Designing a minibinder for RibT

The target is the protein RibT. Its binding site combines a helical surface, bearing both hydrophobic and charged side chains, with neighbouring loops. The binder is a helical minibinder of 63 residues.

Target sequence: MLIRYKKSYEKIAMGLLSFVPSEKEIKVLLQTIRKYEEDEKWQLFLWKNGDDIIGVVGIHFKNDHEAEIEHISVNPSYRAQGVGRAIILALGTALGEDVRVVPSAAIKSYFENCFREEEKETKD

Starting binder: EPSFFEILEEFGGNPEELEKLIEELMKEMERGAENNPSKAIYYFYLLERLFEEYLKLEEEEEQ

Predicted starting complex, target first:
Amino acid sequence: MLIRYKKSYEKIAMGLLSFVPSEKEIKVLLQTIRKYEEDEKWQLFLWKNGDDIIGVVGIHFKNDHEAEIEHISVNPSYRAQGVGRAIILALGTALGEDVRVVPSAAIKSYFENCFREEEKETKD
Amino acid sequence: EPSFFEILEEFGGNPEELEKLIEELMKEMERGAENNPSKAIYYFYLLERLFEEYLKLEEEEEQ
Repeated sequence: MLIRYKKSYEKIAMGLLSFVPSEKEIKVLLQTIRKYEEDEKWQLFLWKNGDDIIGVVGIHFKNDHEAEIEHISVNPSYRAQGVGRAIILALGTALGEDVRVVPSAAIKSYFENCFREEEKETKD
Repeated sequence: EPSFFEILEEFGGNPEELEKLIEELMKEMERGAENNPSKAIYYFYLLERLFEEYLKLEEEEEQ
């Protein structure tokens, strides 16, 4: 389930973001989370599985109709279970049909890998 | 593995030493996650507690 970031989730969001290669320094990580807190064009969401928060996705609105994924991470214990794909799909639903979700350059490979399976499955 | 209280006692509120520890744990958490998911869960919990302490020290310095 996709939920919006709140200050009460700061520490777990920082932990999940720390898996993103650009976020390996704590001062950079703090700058990132403050940006999501302070700039309306930057929005952060968490993925809740039961009582556990196991994923994070951050977007940057390029304009009113395009949101670029800048950060995405899944708790390593839950990887390879389709969680990343589920997060991206849920994000698209939450933002609505008039907002296009696209990957940033840093996320492009991850994004494409999440949807490679759909191309193969549609043959059935 | 060191407990949260042992780590806090050792660092004595020094934000620069705590920052270095946090960054080393971030590296270890990523490596541990690939090899041992149970250890990654422990590191994730520990890191969350250390972030809390770090944020508290940063707030005190700003005031």

All structures and binding effects here come from computation, not measurement. Each round edits the working design, the best so far, and is compared with it. Edited positions always belong to the binder.

Round 1. L55, in the binder's third helix, rests against target E10. What does changing L to H at position 55 do? Prediction: the variant ranks lower, and its placement on the target becomes uncertain. A polar ring is probably a poor substitute for leucine's nonpolar packing. L55 stays.

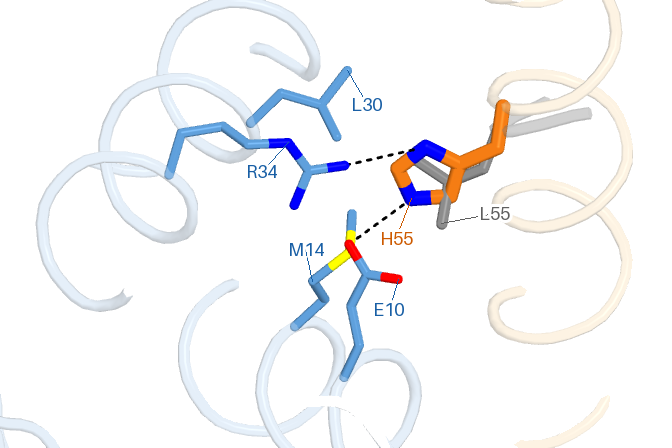
L to H at position 55 near target E10, M14, L30 and R34, with the old side chain gray, the new one orange and target residues blue. These views use one predicted model apiece and draw its polar contacts as dashes; only those that persist from model to model count as bonds in the text.

Round 2. E30, in the second helix, forms a salt bridge with target K24. How does E to W at position 30 fare? Prediction: the rank is about the same. Tryptophan lies against target F19 and P21, perhaps making up in packing what it loses in charge pairing. E30 is retained.

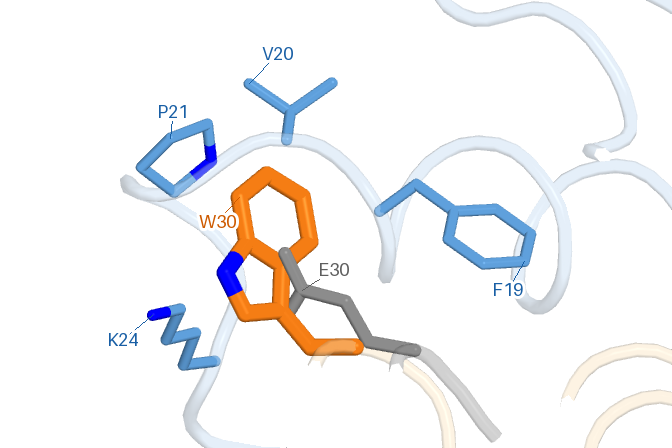
E to W at position 30, with target F19, P21 and K24.

Round 3. M26, also in the second helix, touches target S18, K24 and I26. What follows from M to R at position 26? Prediction: this ranks higher and becomes the working design. Arginine hydrogen-bonds to the backbone of target S18 and K24 and packs against both, as well as F19. Its long stem likely stands in for methionine while its tip reaches backbone oxygens. Nearby contacts shift too: binder E30 now pairs with target R79, while binder E23 loses its contacts.

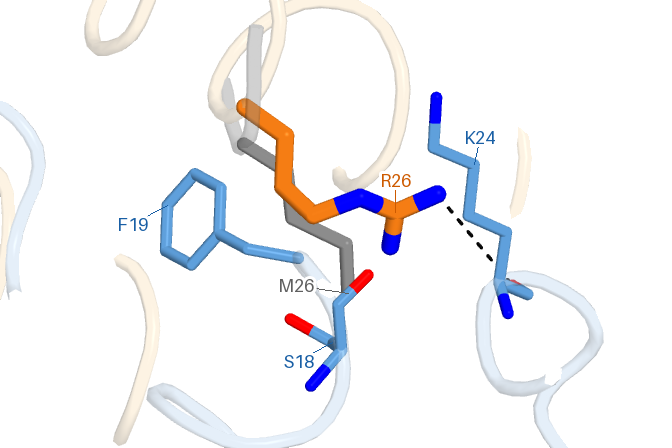
M to R at position 26, the old binder overlaid on the new pose, with target S18, F19 and K24.

Round 4. E23 now has no lasting contact with the target. Does E to N at position 23 matter? Prediction: the rank hardly moves. Asparagine only grazes target K24, so there seems little to gain or lose here. The edit is set aside.

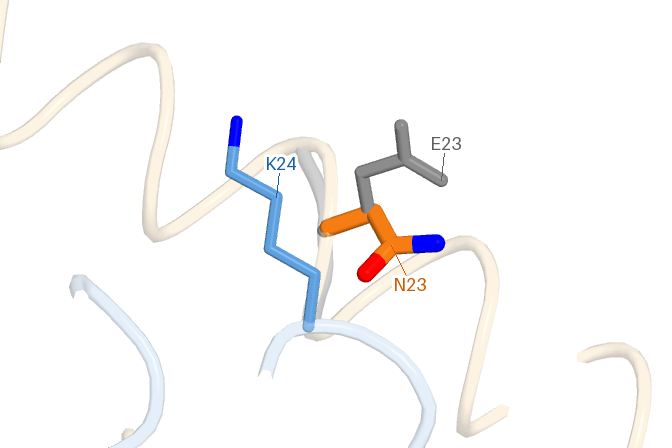
E to N at position 23, beside target K24.

Round 5. I22 brushes target I26, and F51, in the third helix, sits against target M14, G15, S18, I26 and L29. What happens with I to L at position 22 and F to H at position 51? Prediction: the pair ranks far lower, with no reliable binding position. Putting a polar ring into a largely hydrophobic patch is the likelier cause, though neither edit is tested alone. Both are dropped.

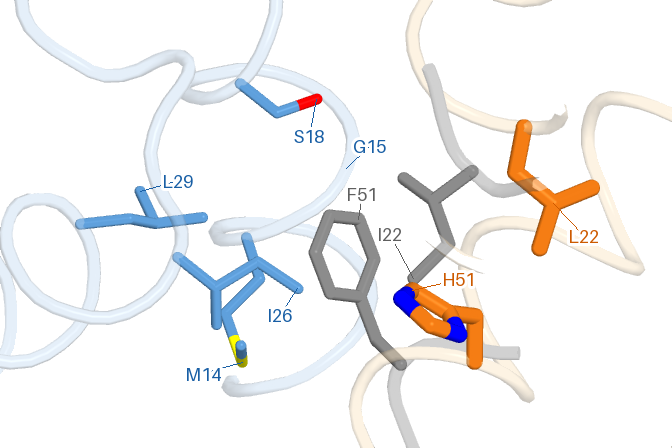
F to H at position 51 and I to L at position 22, overlaid on the earlier pose, with target M14, G15, S18, I26 and L29.

Round 6. I41, early in the third helix, lies just within reach of target D52. What about I to R at position 41? Prediction: a higher rank, and the edit is kept. Arginine makes a salt bridge with target D52, plausibly offering that acid the partner isoleucine could not.

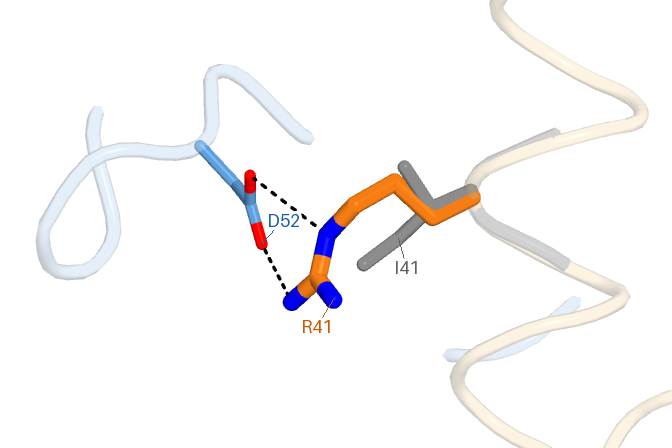
I to R at position 41, with target D52.

Round 7. M29 leans on target F19, and E48 on target K11 and I12. How does the design respond to M to K at position 29 and E to V at position 48? Prediction: it ranks far lower and cannot be placed with confidence. A charge beside the target's F19 ring may be costly, but this round cannot separate the two edits. Neither is kept.

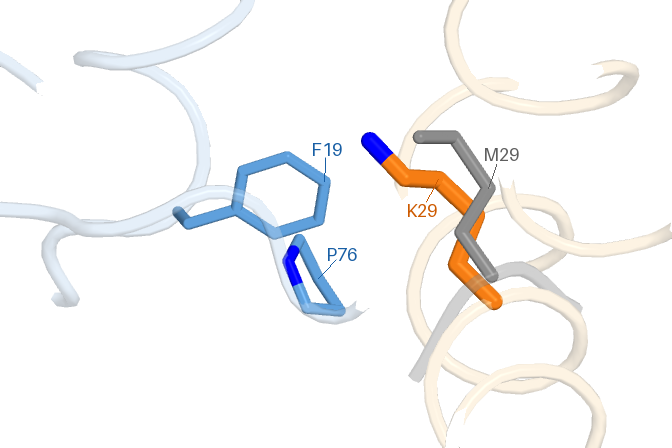
M to K at position 29, with target F19 and P76.

Round 8. R41 pairs with target D52, F44 covers target I12, G15 and L16, and L47 meets target G15 and F19. What comes of R to D at position 41, F to R at position 44 and L to F at position 47? Prediction: the trio ranks far lower, leaving the docking in doubt. Any could contribute: aspartate may repel target D52, arginine brings charge to a nonpolar surface, and phenylalanine may crowd it. All are discarded.

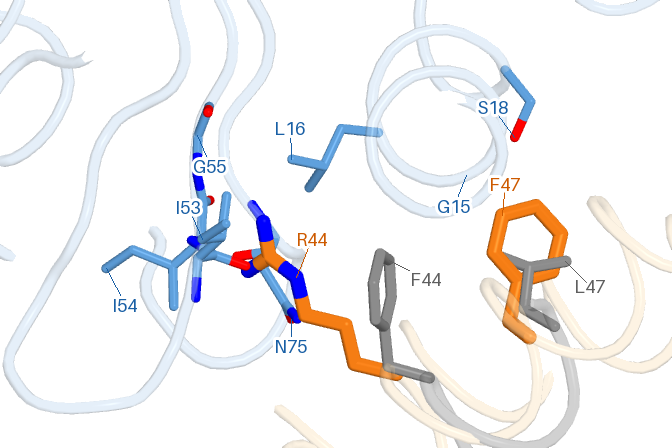
F to R at position 44 and L to F at position 47, overlaid on the earlier pose, with target residues including G15, L16, S18 and N75.

Round 9. K20 and E23 have no steady partners, M29 touches target F19, and E48 touches target K11 and I12. What is the effect of K to N at position 20, E to N at position 23, M to T at position 29 and E to V at position 48? Prediction: together they rank higher, and all are carried forward. T29 packs against target F19 and P76, V48 keeps the same neighbours, and the asparagines make little or no contact. Binder R41 leaves target D52 for S77 and Y78. No single edit can take the credit, but valine's acceptability here points to lysine as the likelier problem in round 7.

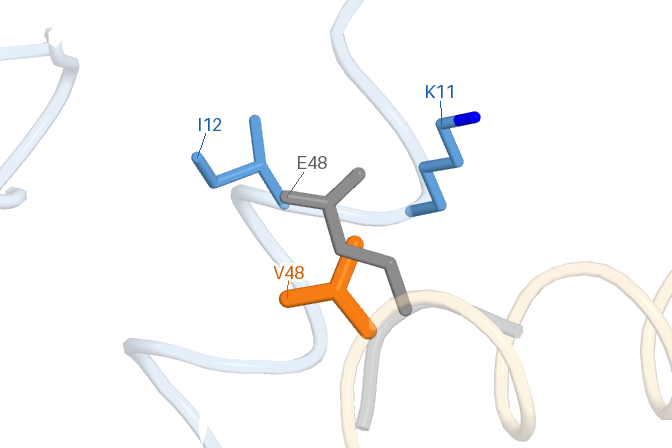
E to V at position 48, with target K11 and I12.

Round 10. E19 and Y54 both contact target I26, while F44 spans target I12, G15, L16, F19 and N75. Where do E to S at position 19, F to W at position 44 and Y to F at position 54 lead? Prediction: to much the same rank. F54 adds target M14 and L30, but W44 loses target I12 and N75, and S19 only skims target I26. Gains and losses may cancel. The working design stands.

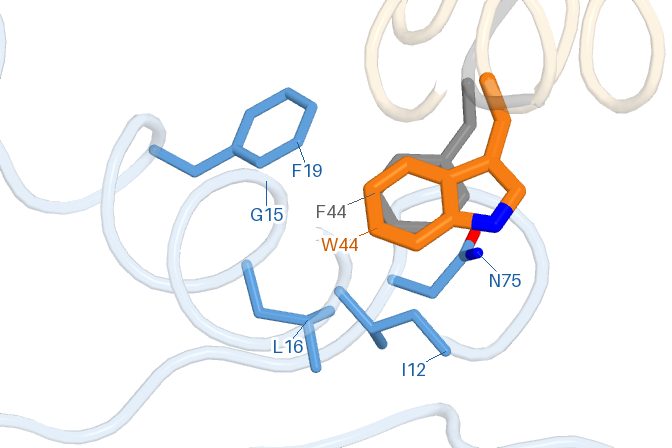
F to W at position 44, with target I12, G15, L16, F19 and N75.

Round 11. Binder E10, in the first helix, makes no steady target contact, and A40 grazes target S77. What do E to R at position 10 and A to G at position 40 do? Prediction: the variant ranks higher, so both are kept. Neither gains a partner, and binder R41 loses target S77. The contacts do not explain this result.

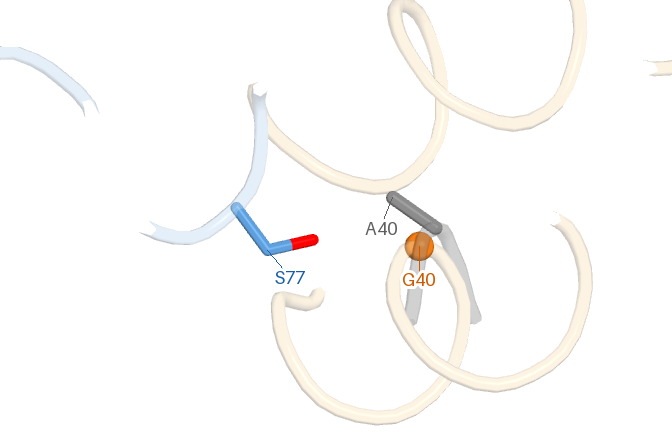
A to G at position 40, beside target S77.

Round 12. P37, at the start of the third helix, has a backbone hydrogen bond with target S77. How does P to K at position 37 fare? Prediction: it ranks lower and is not kept. That bond survives, but binder E19 loses its hydrogen bond to the backbone of target I26. The local contacts offer no clear reason.

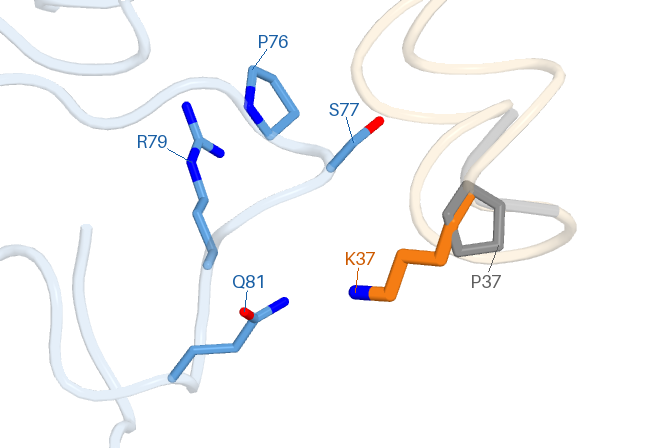
P to K at position 37, with target P76, S77, R79 and Q81.

Round 13. E30 packs against target F19 and P76 and pairs with target R79, while A33 touches target P76 and S77. What follows from E to K at position 30 and A to V at position 33? Prediction: a lower rank, so both are dropped. K30 keeps the packing but loses the salt bridge, and V33 retains only target P76. Like charges facing each other, or extra bulk against the loop, could be responsible.

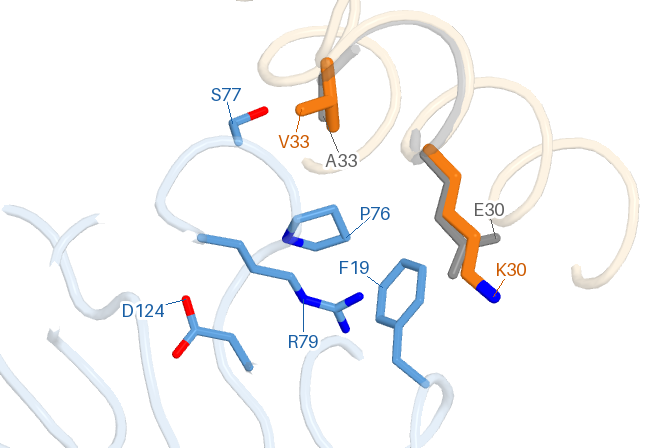
E to K at position 30 and A to V at position 33, with target F19, P76, S77 and R79.

Round 14. I7, in the first helix, has no regular target partner. Does I to L at position 7 change anything? Prediction: the rank stays about level. Leucine finds no partner either, as suits a conservative swap away from the interface. I7 remains.

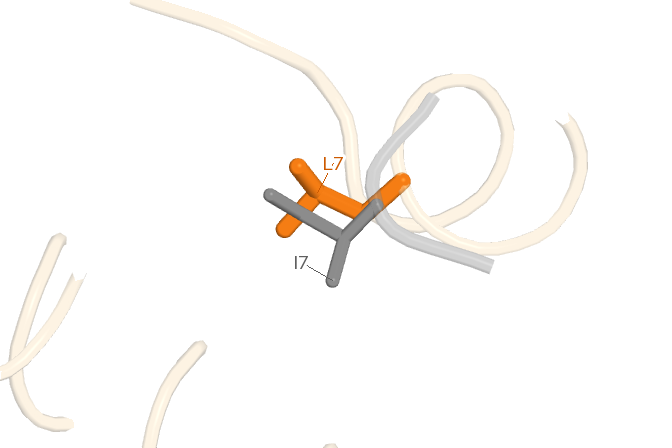
I to L at position 7, with no target residue close enough to draw.

Round 15. E34 and E58 lack steady target contacts, and P37 has its backbone bond to target S77. What happens with E to K at position 34, P to K at position 37 and E to L at position 58? Prediction: the combination ranks higher and is adopted. L58 packs against target L30, K37 hydrogen-bonds to the backbone of target S77, and K34 stays free. Since K37 alone ranked lower, the gain probably depends on its companions, perhaps through leucine extending the hydrophobic contact.

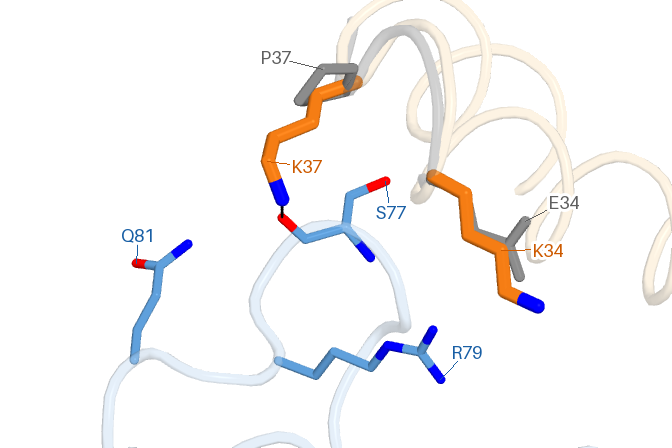
P to K at position 37 and E to K at position 34, with target S77, R79 and Q81.

Round 16. S38, near the start of the third helix, has no lasting target contact. What about S to R at position 38? Prediction: the rank is essentially unchanged. The longer side chain still finds no partner, which likely explains the indifference. S38 stays.

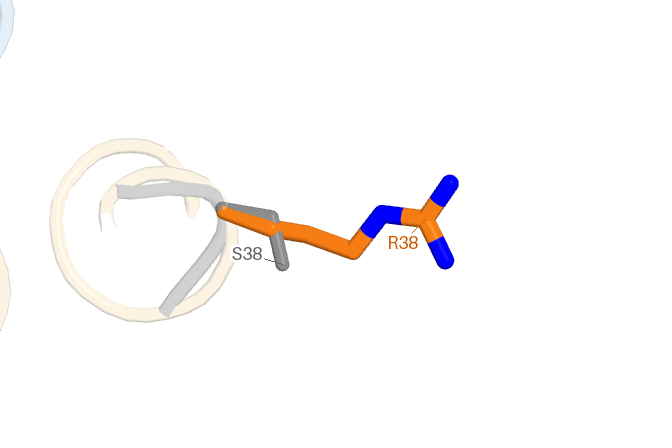
S to R at position 38, with no target residue close enough to draw.

The best design is the one from round 15, which also carries the edits of rounds 3, 6, 9 and 11. It ranks far higher than the start, and its interface is predicted with confidence.

Final binder: EPSFFEILERFGGNPEELENLINELRKETERGAKNNKSKGRYYFYLLVRLFEEYLKLLEEEEQ

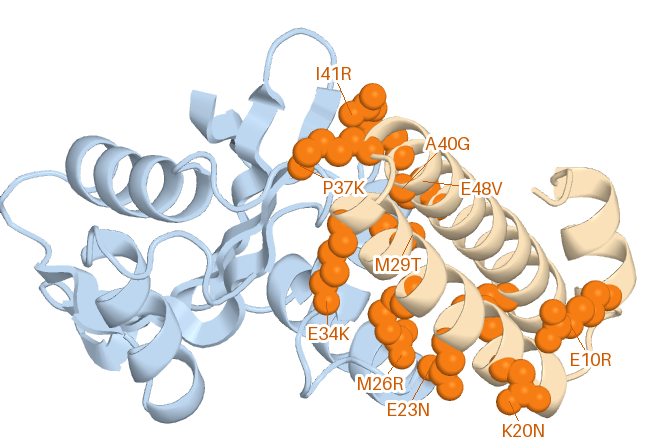
The final complex, target pale blue and binder pale orange, with side chains that differ from the start shown as orange spheres.

What does RibT want from a binder? The predictions favor a largely hydrophobic face on the third helix. Aromatic rings at binder positions 44 and 51 cover the target surface from I12 to F19 and across to I26 and L29, supported by binder L47, V48, Y54, L55 and L58. On the second helix, they favor arginine at 26 to reach the target backbone at S18, with uncharged T29 and small A33 against target F19 and P76.

At the rim, the predictions favor arginine at binder position 41 and keeping glutamate at 30, although the salt bridges seen along the way are absent from the final model. They argue against histidine at 55 and, from combined edits only, against histidine at 51, lysine at 29 or 30, and arginine at 44. Single swaps at binder positions 7, 23 and 38, which have little or no target contact, make little predicted difference.